# Side-chain replacements in a minibinder against a bacterial HIT domain-containing protein

The starting design is a helical minibinder of 91 residues, modelled against a bacterial HIT domain-containing protein. All structures and effects on binding described here come from computation, and none has been measured.

Target sequence: MIYENDYIYIELEKHEVPWLKIFAKRKCKEMSECDKTTKEIIYRALEIIEKEMIEYFKPDKINIASFGNYVQQVHWHIQARFQNDSFFPEPLWGQKQREGNVALPSMEVFIEKVREKLAAAI

Starting design: MDFDFRDEQERRLFNMGARFLRQAFAELGERGDDQDEAEEIAHRAVLAVIRGEIDEDEAQRSLDSVPFDDPAVEKKIRDALEHAVIVVRNV

Modelled complex:
């Protein structure tokens, strides 16, 4: 767990690309079942994380998705994608395209920056 | 190899992950006993992850009993299992 407040918690998925997951603390099955404040906090967290990912990793694209077929608690994925990652242009749930060659700066430094910005804003 | 699924949703989620295993084994071609054993273990590991019985590290360790001859074959199978587990955990 990298960040938590009254409405959400955020986890890092270990992967070759930067990948965070934002969970609604209330176990809503669908987004429409979440209270307005939780929905607003999710979108603010996505925006803050996206901007920091772009600035820090300089990816070719950010991917954002929400499913919940396995973990049926509302959560959102945010991933920094690179043309030389193992799956591009497929989503990370798709077919491997190559042996990835992504070189990343420190994830620990990135997580610290995200934590500080989230704590200041949500 | 046959699996007793709890319901249709479990079967469909399993198949989503299992397609990556099937592709990896198809690309390897002819089968030795180690590959047949690995295939059964890997498919059961995906189902066990779906059921919350094991985590991703336990899934990888399930292959430790397989006496792989060729490191390239072992890598291909372990990578396919890793990806299958990532997919089923994150949909």
């Amino acid at each position: 767990m990298i960040y938590e407040n009254d409405y959400i918690y955020i986890e890092l998925e270990k992967h070759e690309v930067p990948w965070l997951k934002i969970f609604a603390k209330r176990k809503c099955k669908e987004m429409s079942e979440c209270d307005k404040t939780t929905k607003e906090i999710i979108y603010r967290a996505l925006e803050i994380i996206e901007k920091e990912m772009i600035e820090y990793f300089k990816p070719d694209k950010i991917n954002i998705a929400s499913f919940g077929n396995y973990v049926q608690q509302v959560h959102w994925h945010i991933q920094a994608r690179f043309q030389n990652d193992s799956f591009f242009p497929e989503p990370l749930w798709g077919q491997k395209q190559r042996e990835g060659n992504v070189a990343l700066p420190s994830m620990e430094v990135f997580i610290e920056k995200v934590r500080e910005k989230l704590a200041a804003a949500i | 190899m046959d699996f007793d699924f709890r319901d249709e949703q479990e079967r469909r989620l399993f198949n989503m992950g299992a397609r990556f295993l099937r592709q990896a084994f198809a690309e390897l071609g002819e089968r030795g006993d180690d590959q047949d054993e690995a295939e059964e273990i890997a498919h059961r590991a995906v189902l066990a992850v779906i059921r919350g019985e094991i985590d991703e590290d336990e899934a990888q360790r399930s292959l430790d009993s397989v006496p792989f001859d060729d490191p390239a074959v072992e890598k291909k199978i372990r990578d396919a299992l890793e990806h299958a587990v990532i997919v089923v955990r994150n949909v």

Binder helix 4 supplies most of the interface. Its K75, D79 and R89 form salt bridges with target E99, K96 and E13, respectively, although each also lies near a like charge. Its H83, I86 and V87 rest against target F87, W19 and W93, while N90 sits among target W19, K21, H77 and W93. The binder's terminal V91 pairs its backbone with the target loop at N69 and Y70, which binder Q9, L13 and V49 also reach. F20, on binder helix 1, covers target G94.

Below, residues belong to the binder unless marked as the target's. Each mutant is made from the current lead, initially the starting design, and compared with it.

1. Q23T/R89Y replaces a helix 1 glutamine that grazes target Q95 and the arginine paired with target E13. The mutant is predicted to bind more weakly and is set aside. T23 has no steady partner, Y89 lies against target Y70, and the salt bridge from K75 to target E99 also disappears. The aromatic contact probably fails to repay the lost charge pairing.

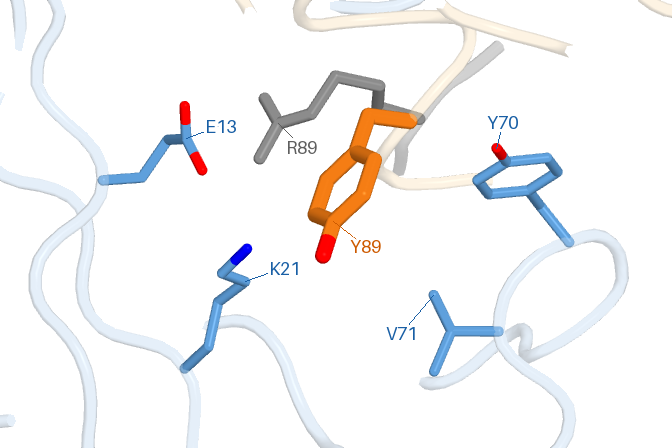
R89Y beside target E13, K21, Y70 and V71, with the old side chain gray, the new one orange and target residues blue. Dashes in these pictures mark polar contacts in a single prediction; only those that persist from model to model count as bonds in the text.

2. Q9F/K75H changes a helix 1 glutamine, hydrogen-bonded to the backbone of target N69, and the lysine that pairs with target E99 near target K96. The result is a predicted gain, and this mutant becomes the current lead. F9 only brushes target N69 and Y70, and H75 makes no lasting contact. Relief of repulsion from target K96 may help, since histidine is mostly neutral, but neither replacement can be credited alone.

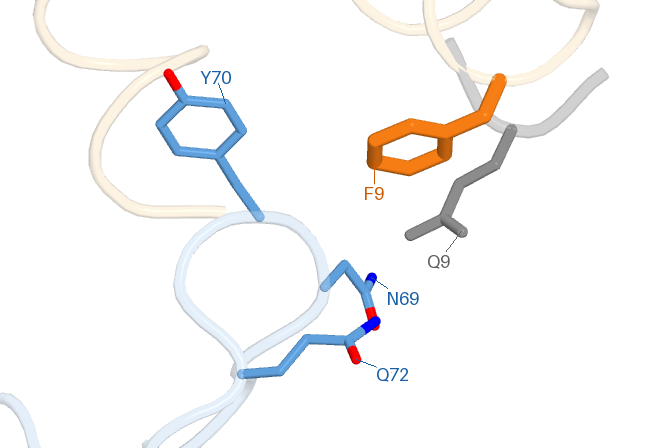
Q9F beside target N69, Y70 and Q72.

3. L13V/R89Q shortens the helix 1 leucine resting on target Y70 and neutralizes the partner of target E13. A large predicted loss follows, so the current lead stands. The binder cannot be placed on the target with confidence, leaving no new contacts to interpret. Weakening a hydrophobic contact and a charge pair together may be more than the interface tolerates.

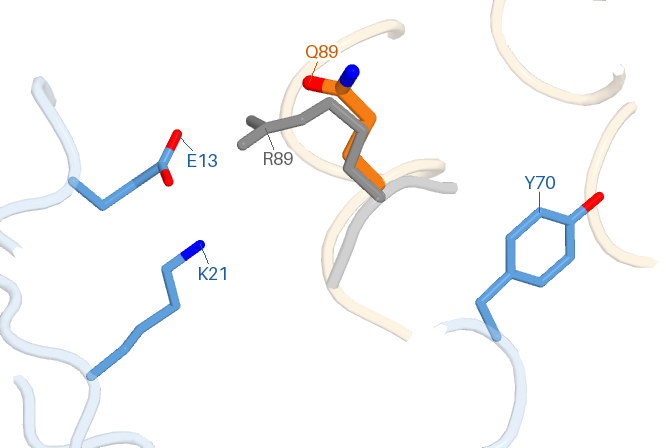
R89Q with target E13, K21 and Y70.

4. E56Q/I86T alters a helix 3 glutamate with no steady target contact and the isoleucine against target W19. This mutant is predicted to bind more tightly, and both replacements are carried forward. T86 still meets target W19, Q56 remains unengaged, and N90 gains a hydrogen bond to target E13. Removing a negative charge may ease the approach to that acid, or the smaller threonine may let helix 4 settle better.

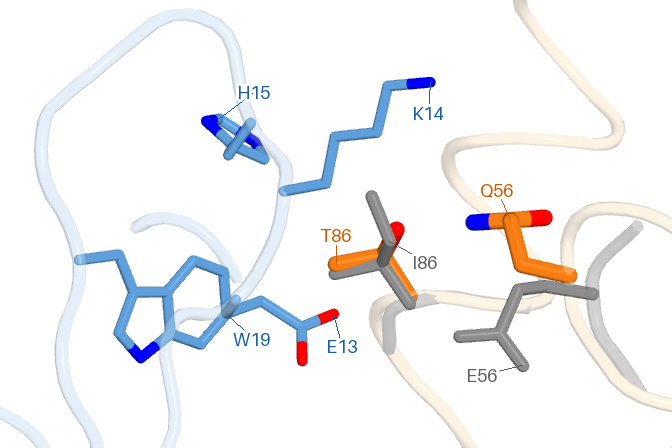
I86T and E56Q with target E13, K14, H15 and W19.

5. Q23L/N90M changes the glutamine bordering target Q95 and the asparagine that hydrogen-bonds to target E13 and K21 amid the rings of target W19, H77 and W93. Predicted binding is far weaker, and neither replacement is kept. No reliable bound arrangement emerges. The likelier cause is N90M, because methionine is longer and lacks the amide that can both donate and accept hydrogen bonds.

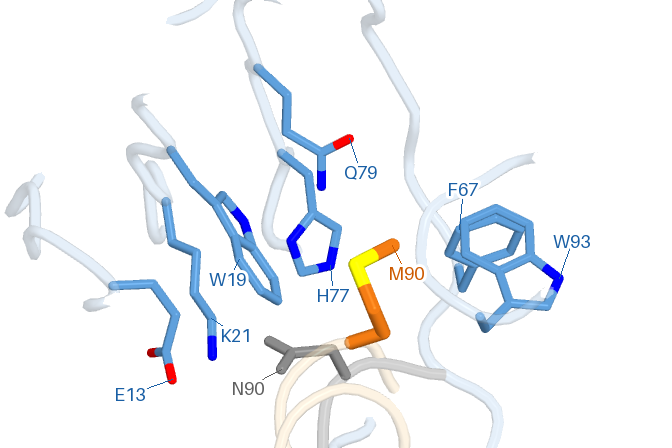
N90M among target E13, W19, K21, F67, H77, Q79 and W93.

6. L13A/R51Q acts around target Y70, which L13 presses against and R51, on helix 2, touches lightly. The predicted loss is large, and the current lead is unchanged. Neither new residue holds a contact, and V91 loses its backbone hydrogen bond to target N69. Alanine seems too short to support the tyrosine ring, which may loosen the neighboring backbone pairing.

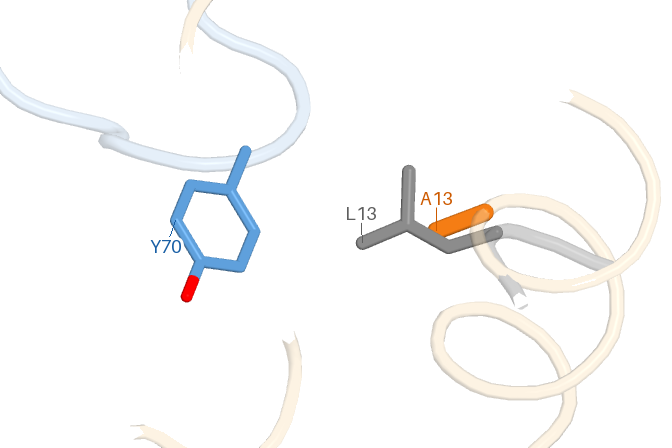
L13A beside target Y70.

7. F20V/H75N replaces the ring over target G94 and a histidine in slight contact with target E99. The mutant is predicted to bind more weakly and is dropped. Both new side chains lack steady partners, and although Q23 now leans on target Q95, D79 loses its salt bridge to target K96. Glycine leaves the backbone open to a flat ring, and valine probably cannot reach that surface.

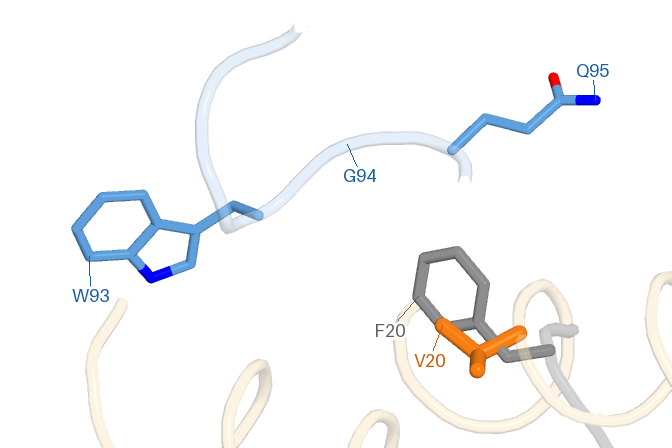
F20V with target W93, G94 and Q95.

8. I50A/V91A trims a helix 2 residue whose backbone bonds to target Y70, along with the terminal valine, which pairs with target N69 and Y70 and touches target W93. A predicted loss leaves the current lead in place. A50 merely skims target Y70, though the G52 backbone now bonds to it. A91 keeps only its backbone link to that tyrosine. The branched side chains may help position the main chain for hydrogen bonding.

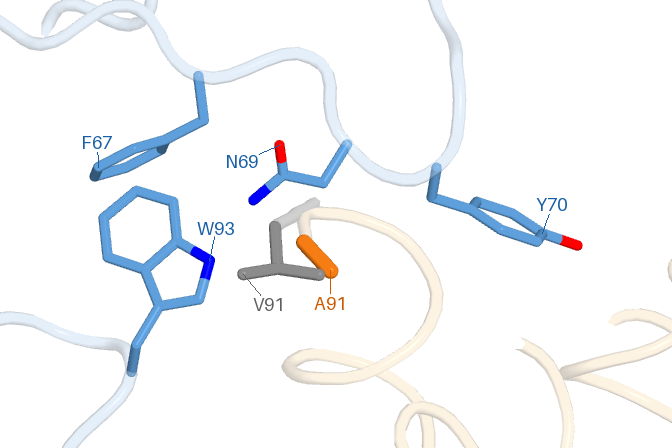
V91A with target F67, N69, Y70 and W93.

9. R19K/D79L exchanges a helix 1 arginine at the edge of target W93 and the aspartate paired with target K96. Binding is predicted to weaken, so the pair is not retained. K19 bonds to the backbone of target W93, but L79 finds no partner, and the hydrogen bonds from H83 to target G94 and from N90 to target W93 lapse. These losses and the missing salt bridge plausibly outweigh the new contacts.

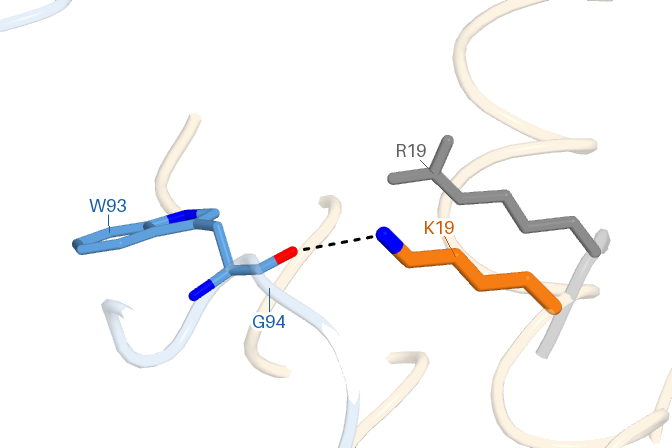
R19K beside target W93 and G94.

10. Q60E/E82S changes positions on helices 3 and 4, neither in steady contact with the target. The mutant is predicted to bind more tightly and becomes the current lead. The new residues also stay clear of the target, yet F9 now settles against target Y70, H75 against target E99 and D79 against target K96. D79 also no longer lies close to the like charge of target E99. The effect appears indirect, and the contacts do not reveal which replacement causes it.

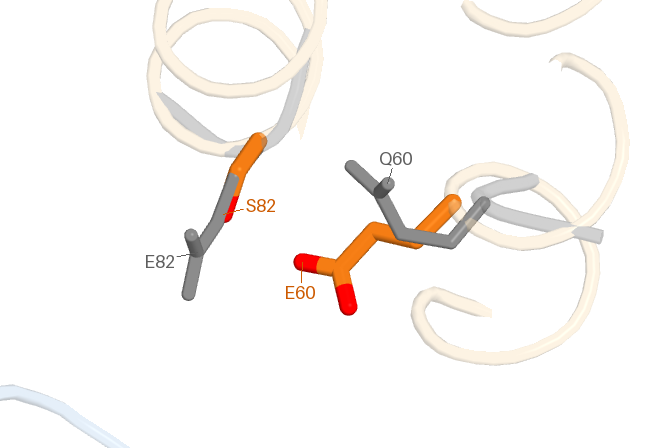
Q60E and E82S, with no target residue near enough to draw.

11. L13K/V91E puts charges in place of the leucine on target Y70 and the valine on target W93. Much weaker binding is predicted, and the mutant is discarded. Both new side chains lie against target Y70, but position 91 loses its backbone pairing, and V49 and I50 lose their bonds to the tyrosine. The cost of drawing charged groups out of water may disturb this aromatic region.

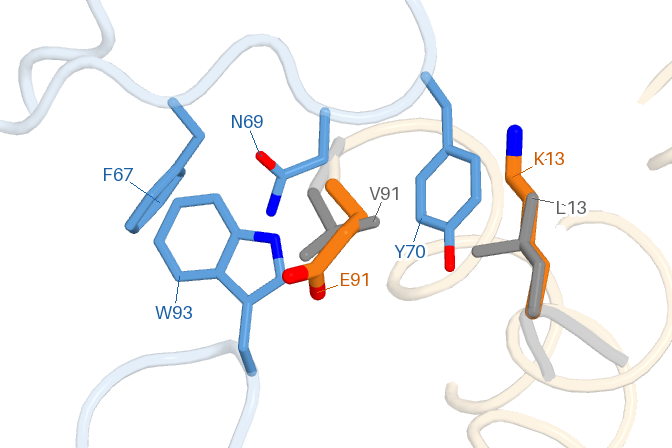
V91E and L13K with target F67, N69, Y70 and W93.

12. F20S/V91F removes the ring covering target G94 and enlarges the valine beside target N69, Y70 and W93. The outcome is a large predicted loss, and the current lead stays. S20 makes no steady contact. F91 meets target F67, N69 and W93, but its backbone pairing shifts to target G68 and N69, and H75 parts from target E99. The added packing apparently cannot offset the uncovered glycine and the rearranged contacts.

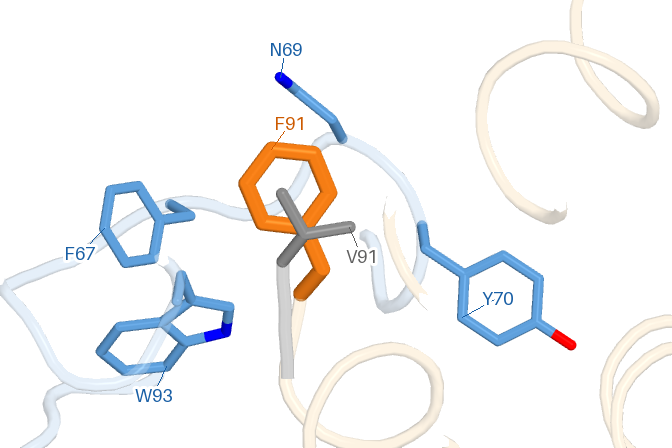
V91F with target F67, N69, Y70 and W93.

13. L13R/I50Y enlarges two neighbors of target Y70, the first touching it by side chain and the second by backbone. This mutant is predicted to bind far more weakly and is not carried on. R13 still lies along the tyrosine, but Y50 disengages and V49 loses its backbone bond to it. As with lysine at position 13, reaching the ring seems insufficient when the surrounding hydrogen bonds give way.

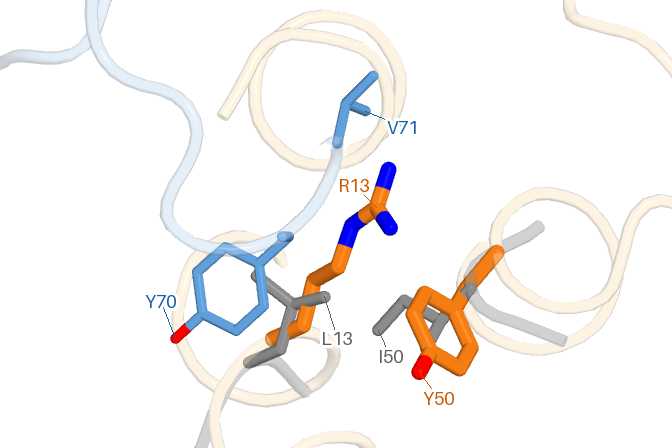
L13R and I50Y beside target Y70 and V71.

14. F20V/H83I changes the ring resting on target G94 and the histidine that bonds to that glycine's backbone while touching target F87. The pair brings a predicted loss and is left behind. I83 preserves the contact with target F87, but its side chain cannot hydrogen-bond, and V20 again has no partner. A poorer hold on the target loop around G94 is the likely reason.

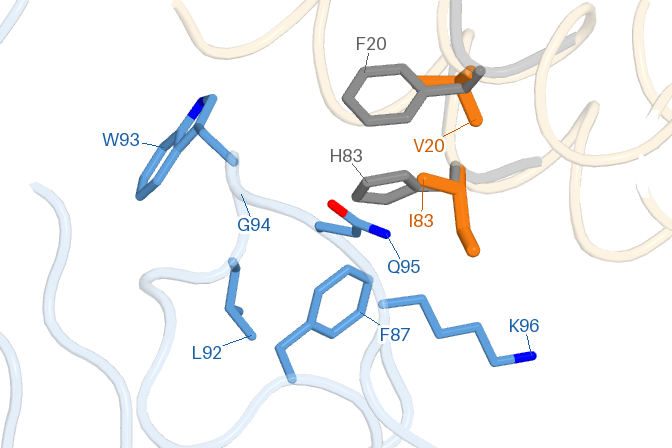
H83I and F20V with target F87, L92, W93, G94, Q95 and K96.

15. R89A/V91L truncates the arginine paired with target E13 and lengthens the valine against target N69, Y70 and W93. Predicted binding falls sharply, and the current lead is retained. A89 only grazes target Y70 and V71. L91 still meets target W93, but its backbone pairing slides to target Y70 and V71. A new hydrogen bond from Q56 to target E13 seems a poor substitute for the salt bridge, and the shifted pairing may add to the cost.

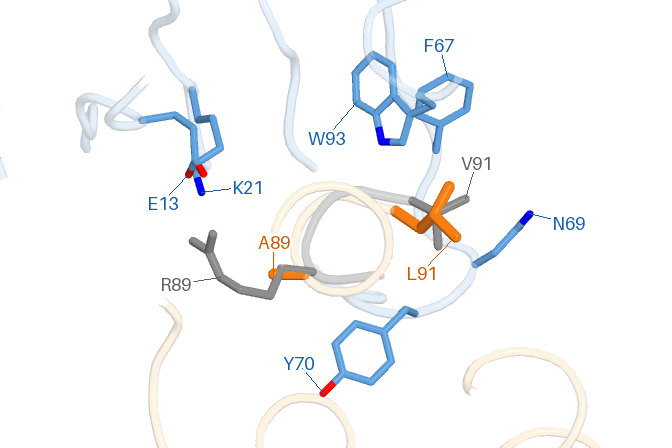
V91L and R89A with target E13, K21, F67, N69, Y70 and W93.

16. R51K/H83D replaces the arginine skirting target Y70 and the histidine between target F87 and G94. The mutant is predicted to bind more weakly and is set aside. K51 remains marginal, while D83 trades the histidine's contacts for a salt bridge with target K96, and F20 moves from target G94 to target F87. Since D79 already pairs with that lysine, another acid probably adds less than the histidine provides.

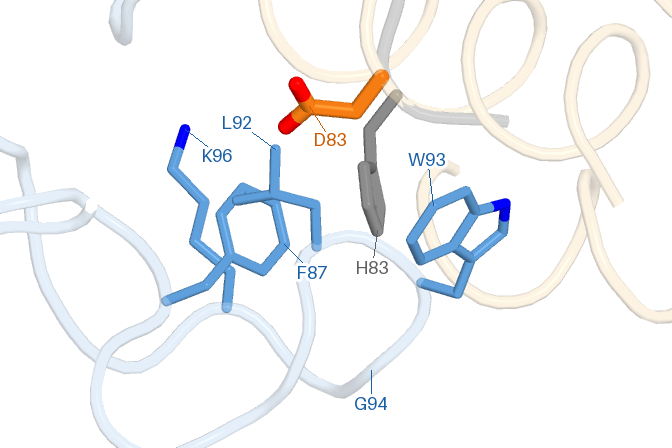
H83D with target F87, L92, W93, G94 and K96.

17. R51I/H83I places isoleucine at the same two positions, one at the fringe of target Y70 and the other against target F87 and G94. The result is a predicted loss, and the current lead holds. I51 has no steady contact, and I83 meets target F87 without bonding to target G94. Every mutant at position 83 loses this bond, which suggests that histidine is useful for combining packing with a polar group.

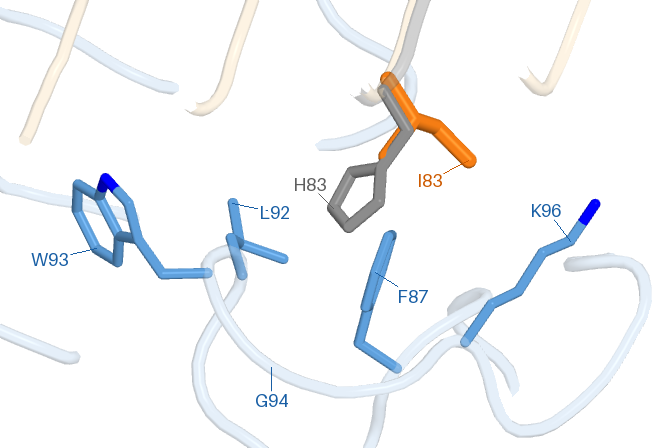
H83I with target F87, L92, W93, G94 and K96.

The best design of the series is mutant 10, which carries Q9F/E56Q/Q60E/K75H/E82S/I86T. It is predicted to bind much more tightly than the starting design, and its interface is modelled with confidence.

Final design: MDFDFRDEFERRLFNMGARFLRQAFAELGERGDDQDEAEEIAHRAVLAVIRGEIDQDEAERSLDSVPFDDPAVEHKIRDALSHAVTVVRNV

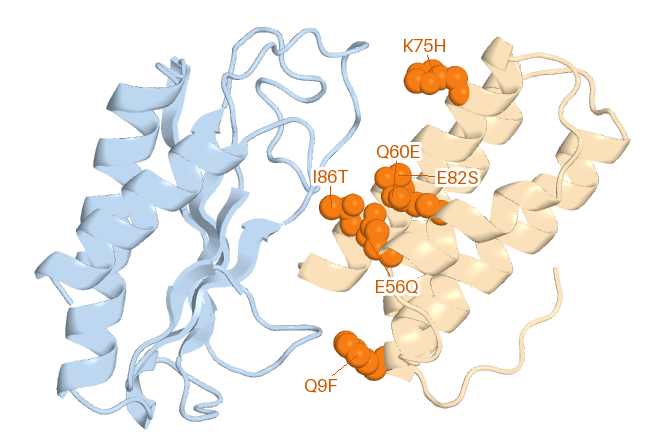
The whole final complex, with the target pale blue, the binder pale orange and side chains that differ from the start as orange spheres.

The predictions favor a binder that lays helix 4 across the target's aromatic residues while holding the target loops around Y70 and G94. Because replacements come in pairs, preferences at single positions are inferences. On helix 4, the favored residues are asparagine at 90 for the polar groups among the rings, arginine at 89 for target E13, histidine at 83 for target F87 and G94, and aspartate at 79 for target K96. Compact, branched T86 and V87 cover target W19 and W93. At the loops, the predictions favor leucine at 13, an aromatic ring at 20 and valine at 91, with the backbones of V49 and I50 bonded to target Y70.

The predicted gains accompany changes around this core: phenylalanine at 9, histidine at 75, threonine at 86, and redistributed charge at 56, 60 and 82. The changes to avoid, by the same predictions, are shortening or charging position 13, shrinking 20, resizing or charging 91, and giving up the polar partnerships of 79, 83, 89 and 90, even in exchange for new contacts.